The binder covers a largely helical surface of an ABM domain-containing protein from Actinomycetes. Leucine, phenylalanine and methionine side chains form a nonpolar patch there, bordered by threonines, an aspartate and a lysine from a neighbouring strand. All structures described here are modelled, and every effect on binding is predicted from those models rather than measured.

The target sequence is MNSPQNPQNKAATTATAEASIQTEIIVAGRVFVPAEDVETFIAEAQSTYPIAAANPGNVLISFCVDDAATGTVTVLEQWTSQEALDRHLATPEVTALFTKWGPHMRNEVRKFDALNERDPRA

The starting design, a helical minibinder of 68 residues, is SEREERLERILRALVEEAERVFAERDLPRSDLIKRLMAYADWVIALRVDDPEDREYLRREFRRELEAR

Backbone model:
């Protein structure tokens, strides 16, 4: 039986967590906007793709309409670190997106720390 | 501390956006504050995990908005 990692030590290992400051971040889920706005929303959200591509910490960013009738958009993002995500969120283009759409979005997006990335075929 | 410095940087970024919105918008002030608080809630949720730090930023940002 393997010894489990002590959960209380994760908080106490903030200094050790500095060595893991590069924990990858996954942002994933769905956003809902009014159905009449979904075409405008997706075009504006996807216009931030070049901003993400210029950020060396972006691994993946994808916004796709899941259901136009309900205004449902799937969000998937992967970042090499919280710092990379912070830089993305601070750009004028992304700031403007959240400032405009924040009041109009119902959000079921979640944030995860990613561990043990591996090729599932290997 | 690095934590406190990071929270201050986040707060400054939120306030910079607020200043831009107030300078550029012709909407009633209460509508601008609602919009900015919605924006801030999103940014804070994605940047900060600790609930007490989230509430601190929310509270301090609202105070900044009301002072302007």
């Amino acid at each position: 039986m393997n010894s489990p990692q002590n959960p209380q030590n994760k908080a106490a290992t903030t200094a050790t967590a500095e060595a893991s400051i590069q924990t990858e971040i996954i942002v994933a889920g769905r956003v809902f906007v009014p159905a009449e706005d979904v075409e405008t929303f997706i075009a504006e959200a996807q216009s931030t793709y070049p901003i993400a591509a210029a950020n060396p910490g972006n691994v993946l960013i994808s916004f796709c309409v899941d259901d136009a009738a309900t205004g449902t958009v799937t969000v998937l993002e992967q970042w090499t670190s919280q710092e990379a995500l912070d830089r993305h969120l601070a750009t004028p283009e992304v700031t403007a997106l959240f400032t405009k759409w924040g009041p109009h979005m119902r959000n079921e997006v979640r944030k995860f720390d990613a561990l043990n990335e591996r090729d599932p075929r290997a | 501390s690095e934590r406190e410095e990071r929270l201050e940087r986040i707060l400054r970024a939120l306030v910079e956006e607020a200043e831009r919105v107030f300078a550029e918008r012709d909407l009633p002030r209460s509508d601008l504050i609602k919009r900015l608080m919605a924006y801030a809630d999103w940014v804070i949720a994605l940047r900060v995990d600790d609930p007490e730090d989230r509430e601190y930023l929310r509270r301090e940002f609202r105070r900044e908005l009301e002072a302007r």

At the outset, the binder's second helix lays Tyr39, Trp42 and Leu46 around target Phe98. Binder Arg6 and Arg47 form salt bridges with target Asp86, binder Asp49 pairs with target Lys111, and binder Glu17 hydrogen-bonds to target Thr99. Each variant is made from and compared with the reference, the best design so far, and all changes are in the binder.

The combination of Glu19Arg, Trp42Gln and Leu46Arg is predicted to weaken binding greatly. In the reference, Trp42 rests against target Phe98, Met105 and Asn107, and Leu46 against target Val27, Leu89 and Phe98, whereas Glu19 makes no lasting contact. The variant cannot be placed reliably, plausibly because polar and charged groups now face a nonpolar patch.

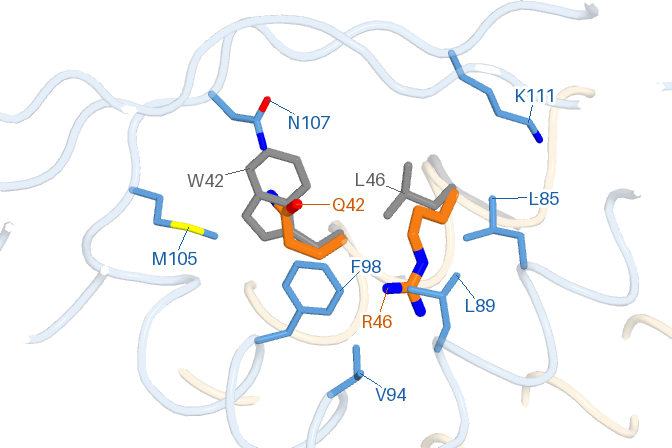
Leu46Arg and Trp42Gln are overlaid on the reference pose, with old side chains gray, new ones orange and target residues, including Leu89, Phe98 and Met105, blue. These views use one predicted model apiece and draw its polar contacts as dashes; only those that persist from model to model count as bonds in the text.

With Tyr39Trp and Arg47Leu, predicted affinity is much lower. Tyr39 lies on target Thr95, Phe98 and Thr99, while Arg47 touches target Leu89 besides pairing with Asp86. No dependable binding mode emerges. Leucine cannot keep the salt bridge and tryptophan may crowd the target helix, but their effects are not separated.

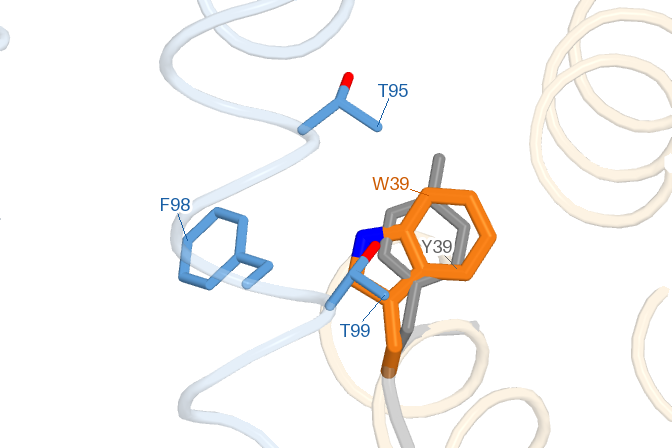
Tyr39Trp is overlaid on the reference pose beside target Thr95, Phe98 and Thr99.

Ala45Tyr alone is predicted to destabilize the complex severely. This second-helix alanine only grazes target Lys111, so it has little contact to lose. The binder's placement nevertheless becomes uncertain, suggesting that an aromatic ring is hard to accommodate at this edge.

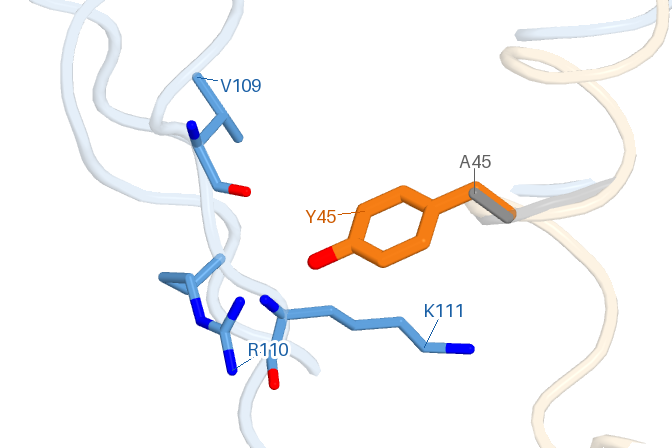
Ala45Tyr is superimposed on the reference near target Val109, Arg110 and Lys111.

Together, Glu2Gln, Val21Ala and Arg47Tyr are computed to be highly unfavorable. In the first helix, Glu2 has no persistent partner and Val21 merely brushes target Thr99. The variant has no reliable pose, and loss of the charge that Arg47 offers target Asp86 is a likely contributor.

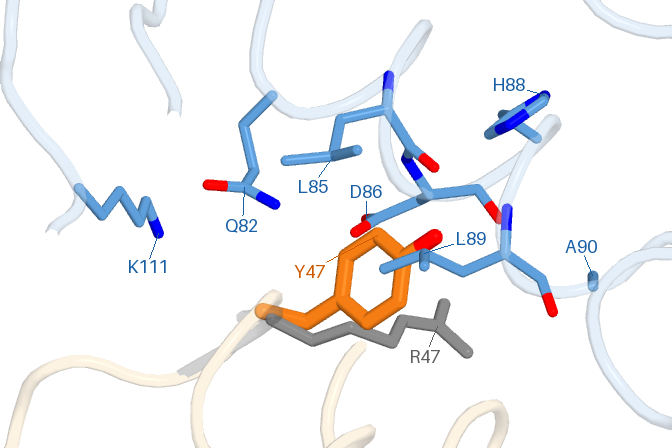
Arg47Tyr is overlaid on the reference pose among target residues including Asp86 and Leu89.

The single change Arg6Thr lowers predicted affinity sharply. Arg6 reaches from the first helix to target Asp86, and threonine has neither the length nor the charge for that salt bridge. The binder no longer finds a convincing orientation, which suggests that this pairing helps position it even when Arg47 is present.

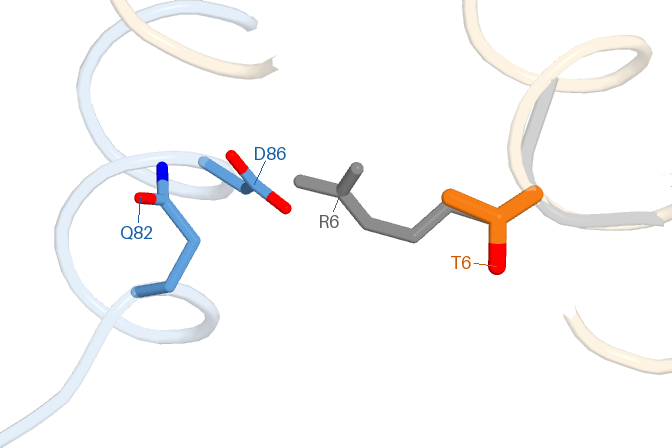
Arg6Thr is superimposed on the reference opposite target Gln82 and Asp86.

Pairing Arg35Pro with Arg47Gln is predicted to weaken binding substantially. Arg35 ordinarily leans on target Pro103. Proline may distort the second helix there, while neutral glutamine gives up the ionic pairing with target Asp86. The modelled complex is too uncertain to distinguish these explanations.

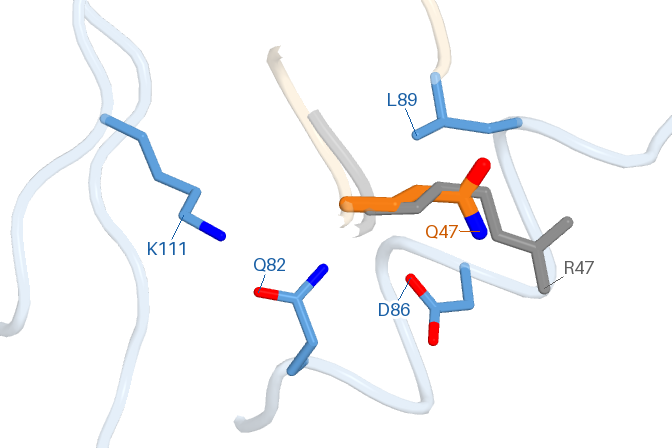
Arg47Gln is shown with target Gln82, Asp86, Leu89 and Lys111.

A variant carrying Asp31Ile, Arg35Phe and Leu46Arg has far lower predicted affinity. Asp31 has no stable contact, but the other changes disturb positions facing target Pro103 and the patch around Val27 and Leu89. No trustworthy pose results. As before, burying a charge at position 46 is probably costly, although this change is not isolated.

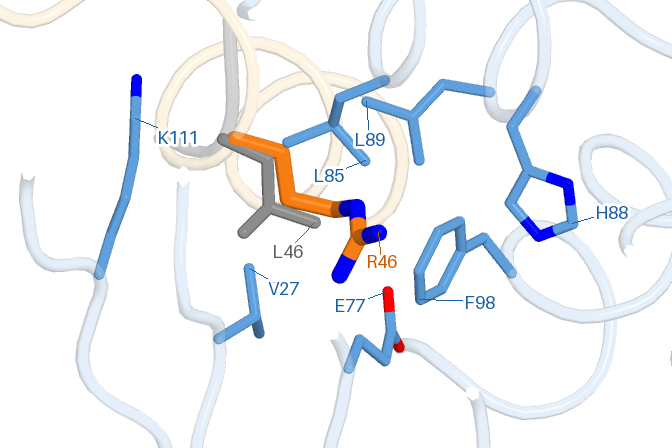
Leu46Arg is overlaid on the reference pose amid target residues including Val27, Leu89 and Phe98.

Tyr39Trp with Arg47Met is computed to be strongly unfavorable. Methionine could mimic the aliphatic stem of arginine against target Leu89, but not its attraction to Asp86. The binding mode is again unresolved, and either the missing charge or the larger ring at position 39 could be responsible.

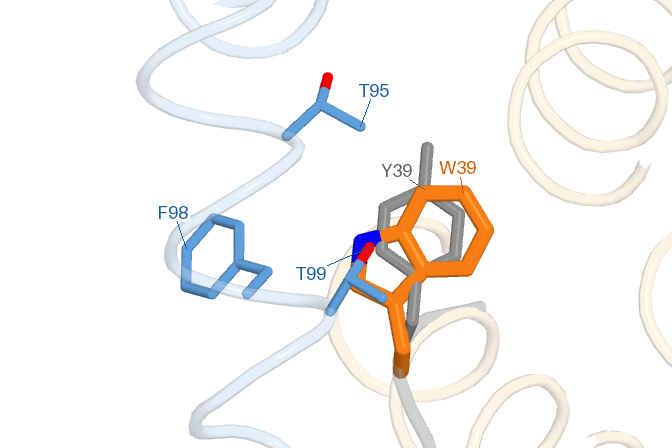
Tyr39Trp is superimposed on the reference against target Thr95, Phe98 and Thr99.

Introducing Arg6Leu and Tyr39Ile is predicted to destabilize the complex greatly. Leucine removes a salt bridge to target Asp86, and isoleucine puts a branched side chain where tyrosine meets target Thr95, Phe98 and Thr99. Given the Arg6Thr result, losing the arginine may suffice to explain the poorly defined complex.

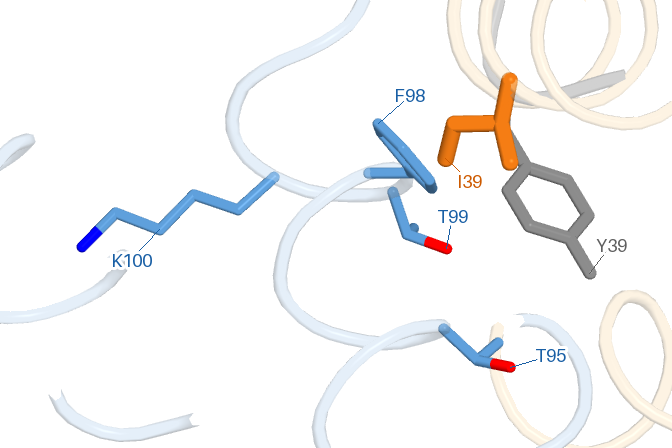
Tyr39Ile is overlaid on the reference pose near target Thr95, Phe98, Thr99 and Lys100.

For Ala45His, predicted affinity is lower. Histidine keeps the glancing contact with target Lys111 and adds another with Val109, without settling against either. These contacts do not explain the loss, though it agrees with a preference for a small residue here. The starting design remains the reference.

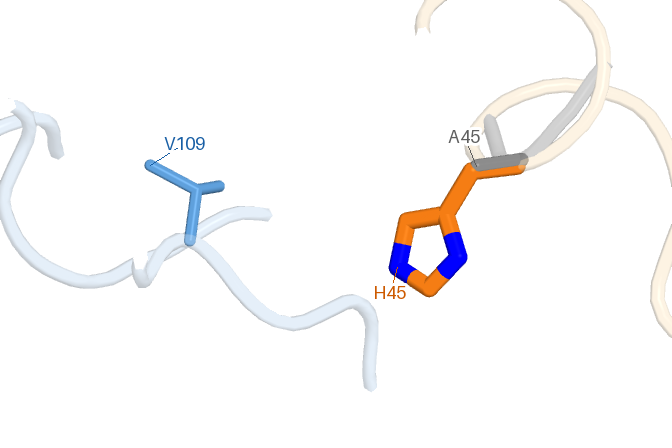
Ala45His is shown beside target Val109.

Tyr39Gly is predicted to strengthen binding, and this variant becomes the reference. The ring's packing on target Thr95, Phe98 and Thr99 gives way to faint contact with Phe98, Thr99 and Gly102. Elsewhere, binder Leu36 now meets target Thr99, binder Val43 meets target Phe98, and binder Glu17 gains a hydrogen bond to target Thr95, although binder Leu46 loses contact with Phe98. Removing the ring apparently lets the helices seat differently, with neighbours taking over its packing.

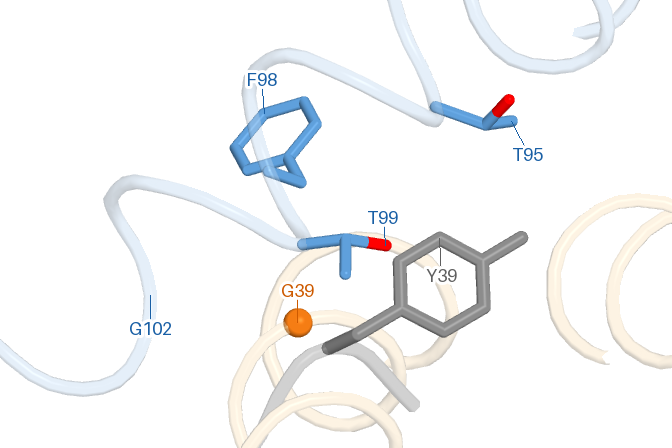
Tyr39Gly is shown facing target Thr95, Phe98, Thr99 and Gly102.

On this background, Arg6Asp and Gly39Ser give much lower predicted affinity. Aspartate places a negative charge where arginine pairs with target Asp86, and serine adds a side chain where glycine approaches target Phe98, Thr99 and Gly102. Repulsion and crowding are both plausible, but no reliable structure is available to confirm either.

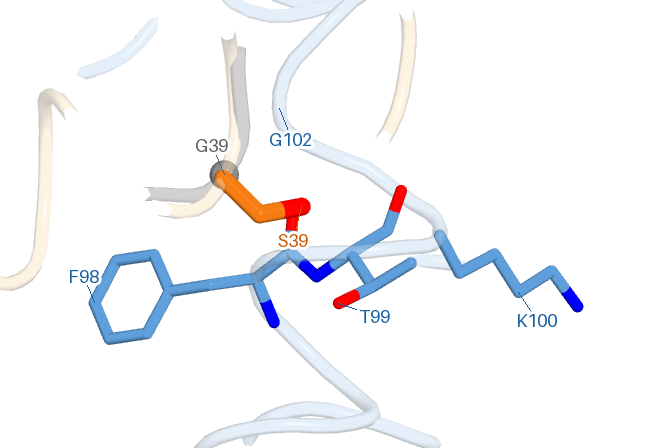
Gly39Ser is overlaid on the reference pose by target Phe98, Thr99, Lys100 and Gly102.

Leu36Pro is computed to be very unfavorable. Leu36 sits within the second helix and rests on target Thr99. Proline shortens that side chain and cannot donate a helical backbone hydrogen bond, so a disturbed helix may be why the binder loses its defined placement.

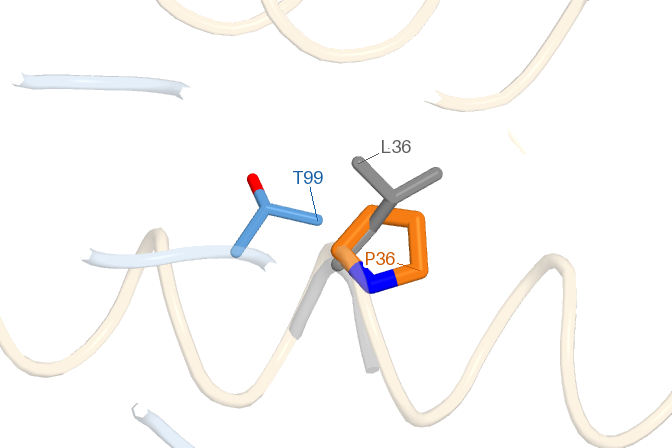
Leu36Pro is superimposed on the reference next to target Thr99.

Ala13Pro and Arg35Met together raise predicted affinity, and both are carried forward. In the first helix, Pro13 packs against target Ala90, which alanine only skims. Met35 keeps the contact with target Pro103 and extends to Thr99, as might suit a flexible, uncharged side chain. Binder Glu17 gains packing on target Ala96 but loses its hydrogen bond to Thr95. Either change, or both, could account for the improvement.

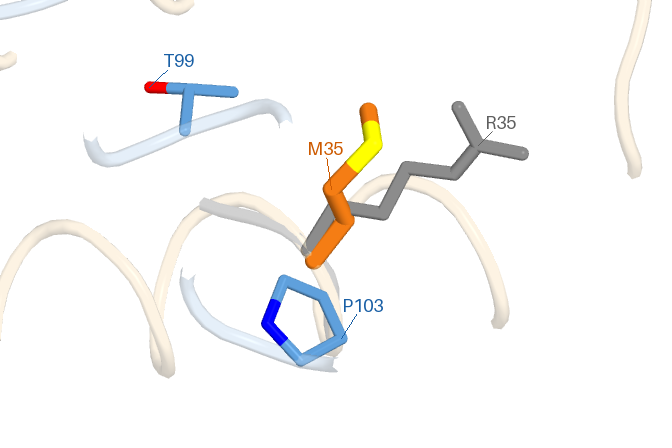
Arg35Met is shown with target Thr99 and Pro103.

The changes Glu16Arg, Trp42Met and Val43Ile are predicted to stabilize the complex and pass into the reference. Whereas Glu16 has no regular partner, Arg16 hydrogen-bonds to the backbone of target Ala90 and lies against Pro92. Met42 retains the tryptophan's contacts with target Phe98, Met105 and Asn107 and adds Gly102. Ile43, one carbon larger than valine, reaches target Thr95 as well as Phe98. The gain probably reflects a closer fit, but it can be assigned only to the set.

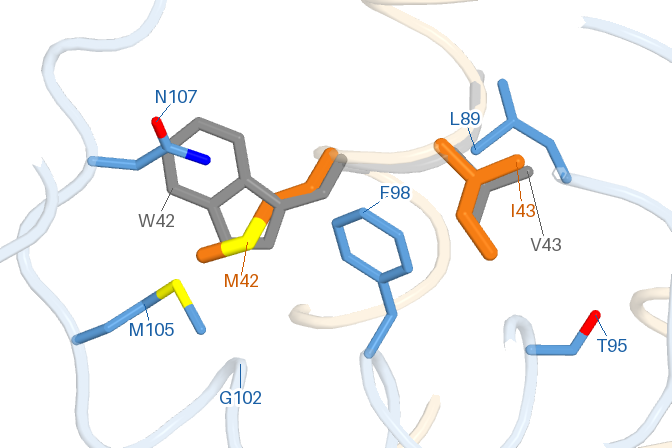
Trp42Met and Val43Ile are shown with target Leu89, Thr95, Phe98, Gly102, Met105 and Asn107.

Combining Arg25Glu, Ala45Gln and Ala67Gly is predicted to weaken binding severely. None of these positions steadily touches the target in the reference, so contacts do not explain the result or the variant's uncertain pose. A charge reversal in a loop, added bulk at position 45 and a flexible glycine in the third helix are all possible causes.

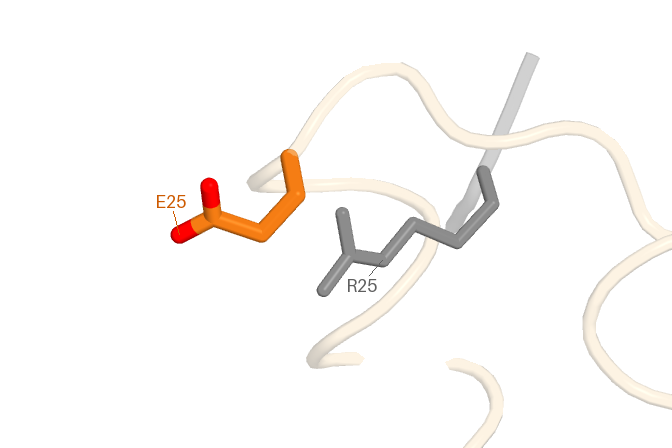
Arg25Glu is overlaid on the reference pose, with no target residue near enough to draw.

With Arg6His and Ser30Glu, predicted affinity falls steeply. His6 does not maintain contact with target Asp86, position 30 has no lasting contact before or after, and binder Glu17 loses its hydrogen bond to target Thr99. The missing salt bridge is the likeliest cause, in line with the other replacements of Arg6.

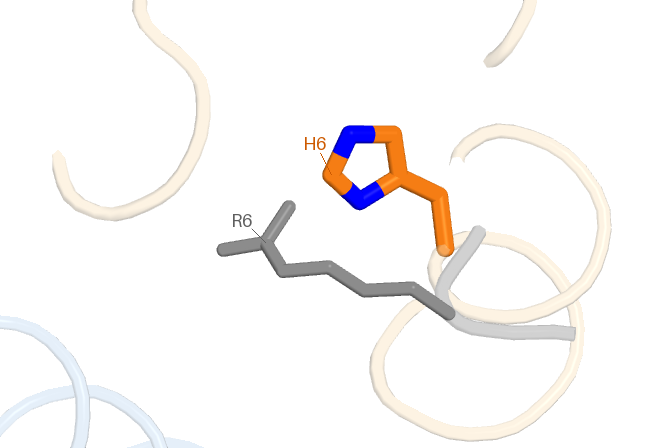
Arg6His is shown with the reference binder laid onto the variant's pose and no target residue near enough to draw.

The best design overall carries Ala13Pro, Glu16Arg, Arg35Met, Tyr39Gly, Trp42Met and Val43Ile. Its predicted affinity is far higher than that of the starting design, and its interface is modelled with confidence.

Its sequence is SEREERLERILRPLVREAERVFAERDLPRSDLIKMLMAGADMIIALRVDDPEDREYLRREFRRELEAR

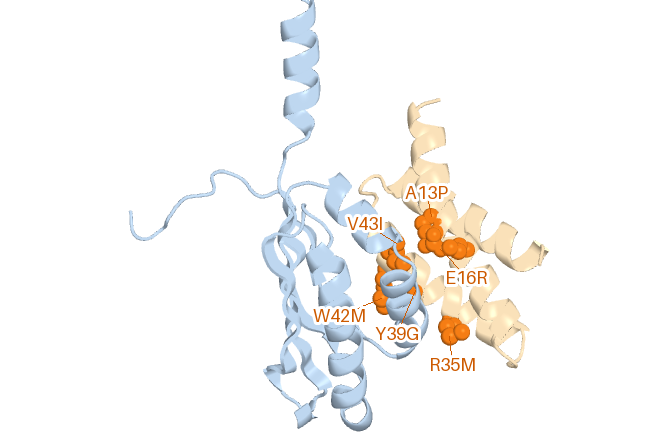
The final complex is shown with the target pale blue, the binder pale orange and side chains that differ from the start as orange spheres.

Against this target, the predictions favor a nonpolar helical face held between polar anchors. Binder Met35, Ala38, Met42, Ile43 and Leu46 cover the surface around target Leu89, Phe98 and Pro103, and glycine is preferred to tyrosine at position 39, apparently because it lets neighbouring residues engage. Target Asp86 calls for long, positive side chains, most clearly binder Arg6 and probably Arg47, which is only ever changed alongside other residues. Binder Asp49 supplies a negative partner for target Lys111, and binder Glu17 a hydrogen bond to target Thr99, although neither is varied. Binder Pro13 and Arg16 extend the interface over target Ala90 and Pro92.

The predictions disfavor replacing Arg6, enlarging Ala45 and putting proline at position 36. Less directly, through combined changes, they also argue against removing the charge at position 47, placing tryptophan at 39, and introducing polar or charged side chains at 42 and 46.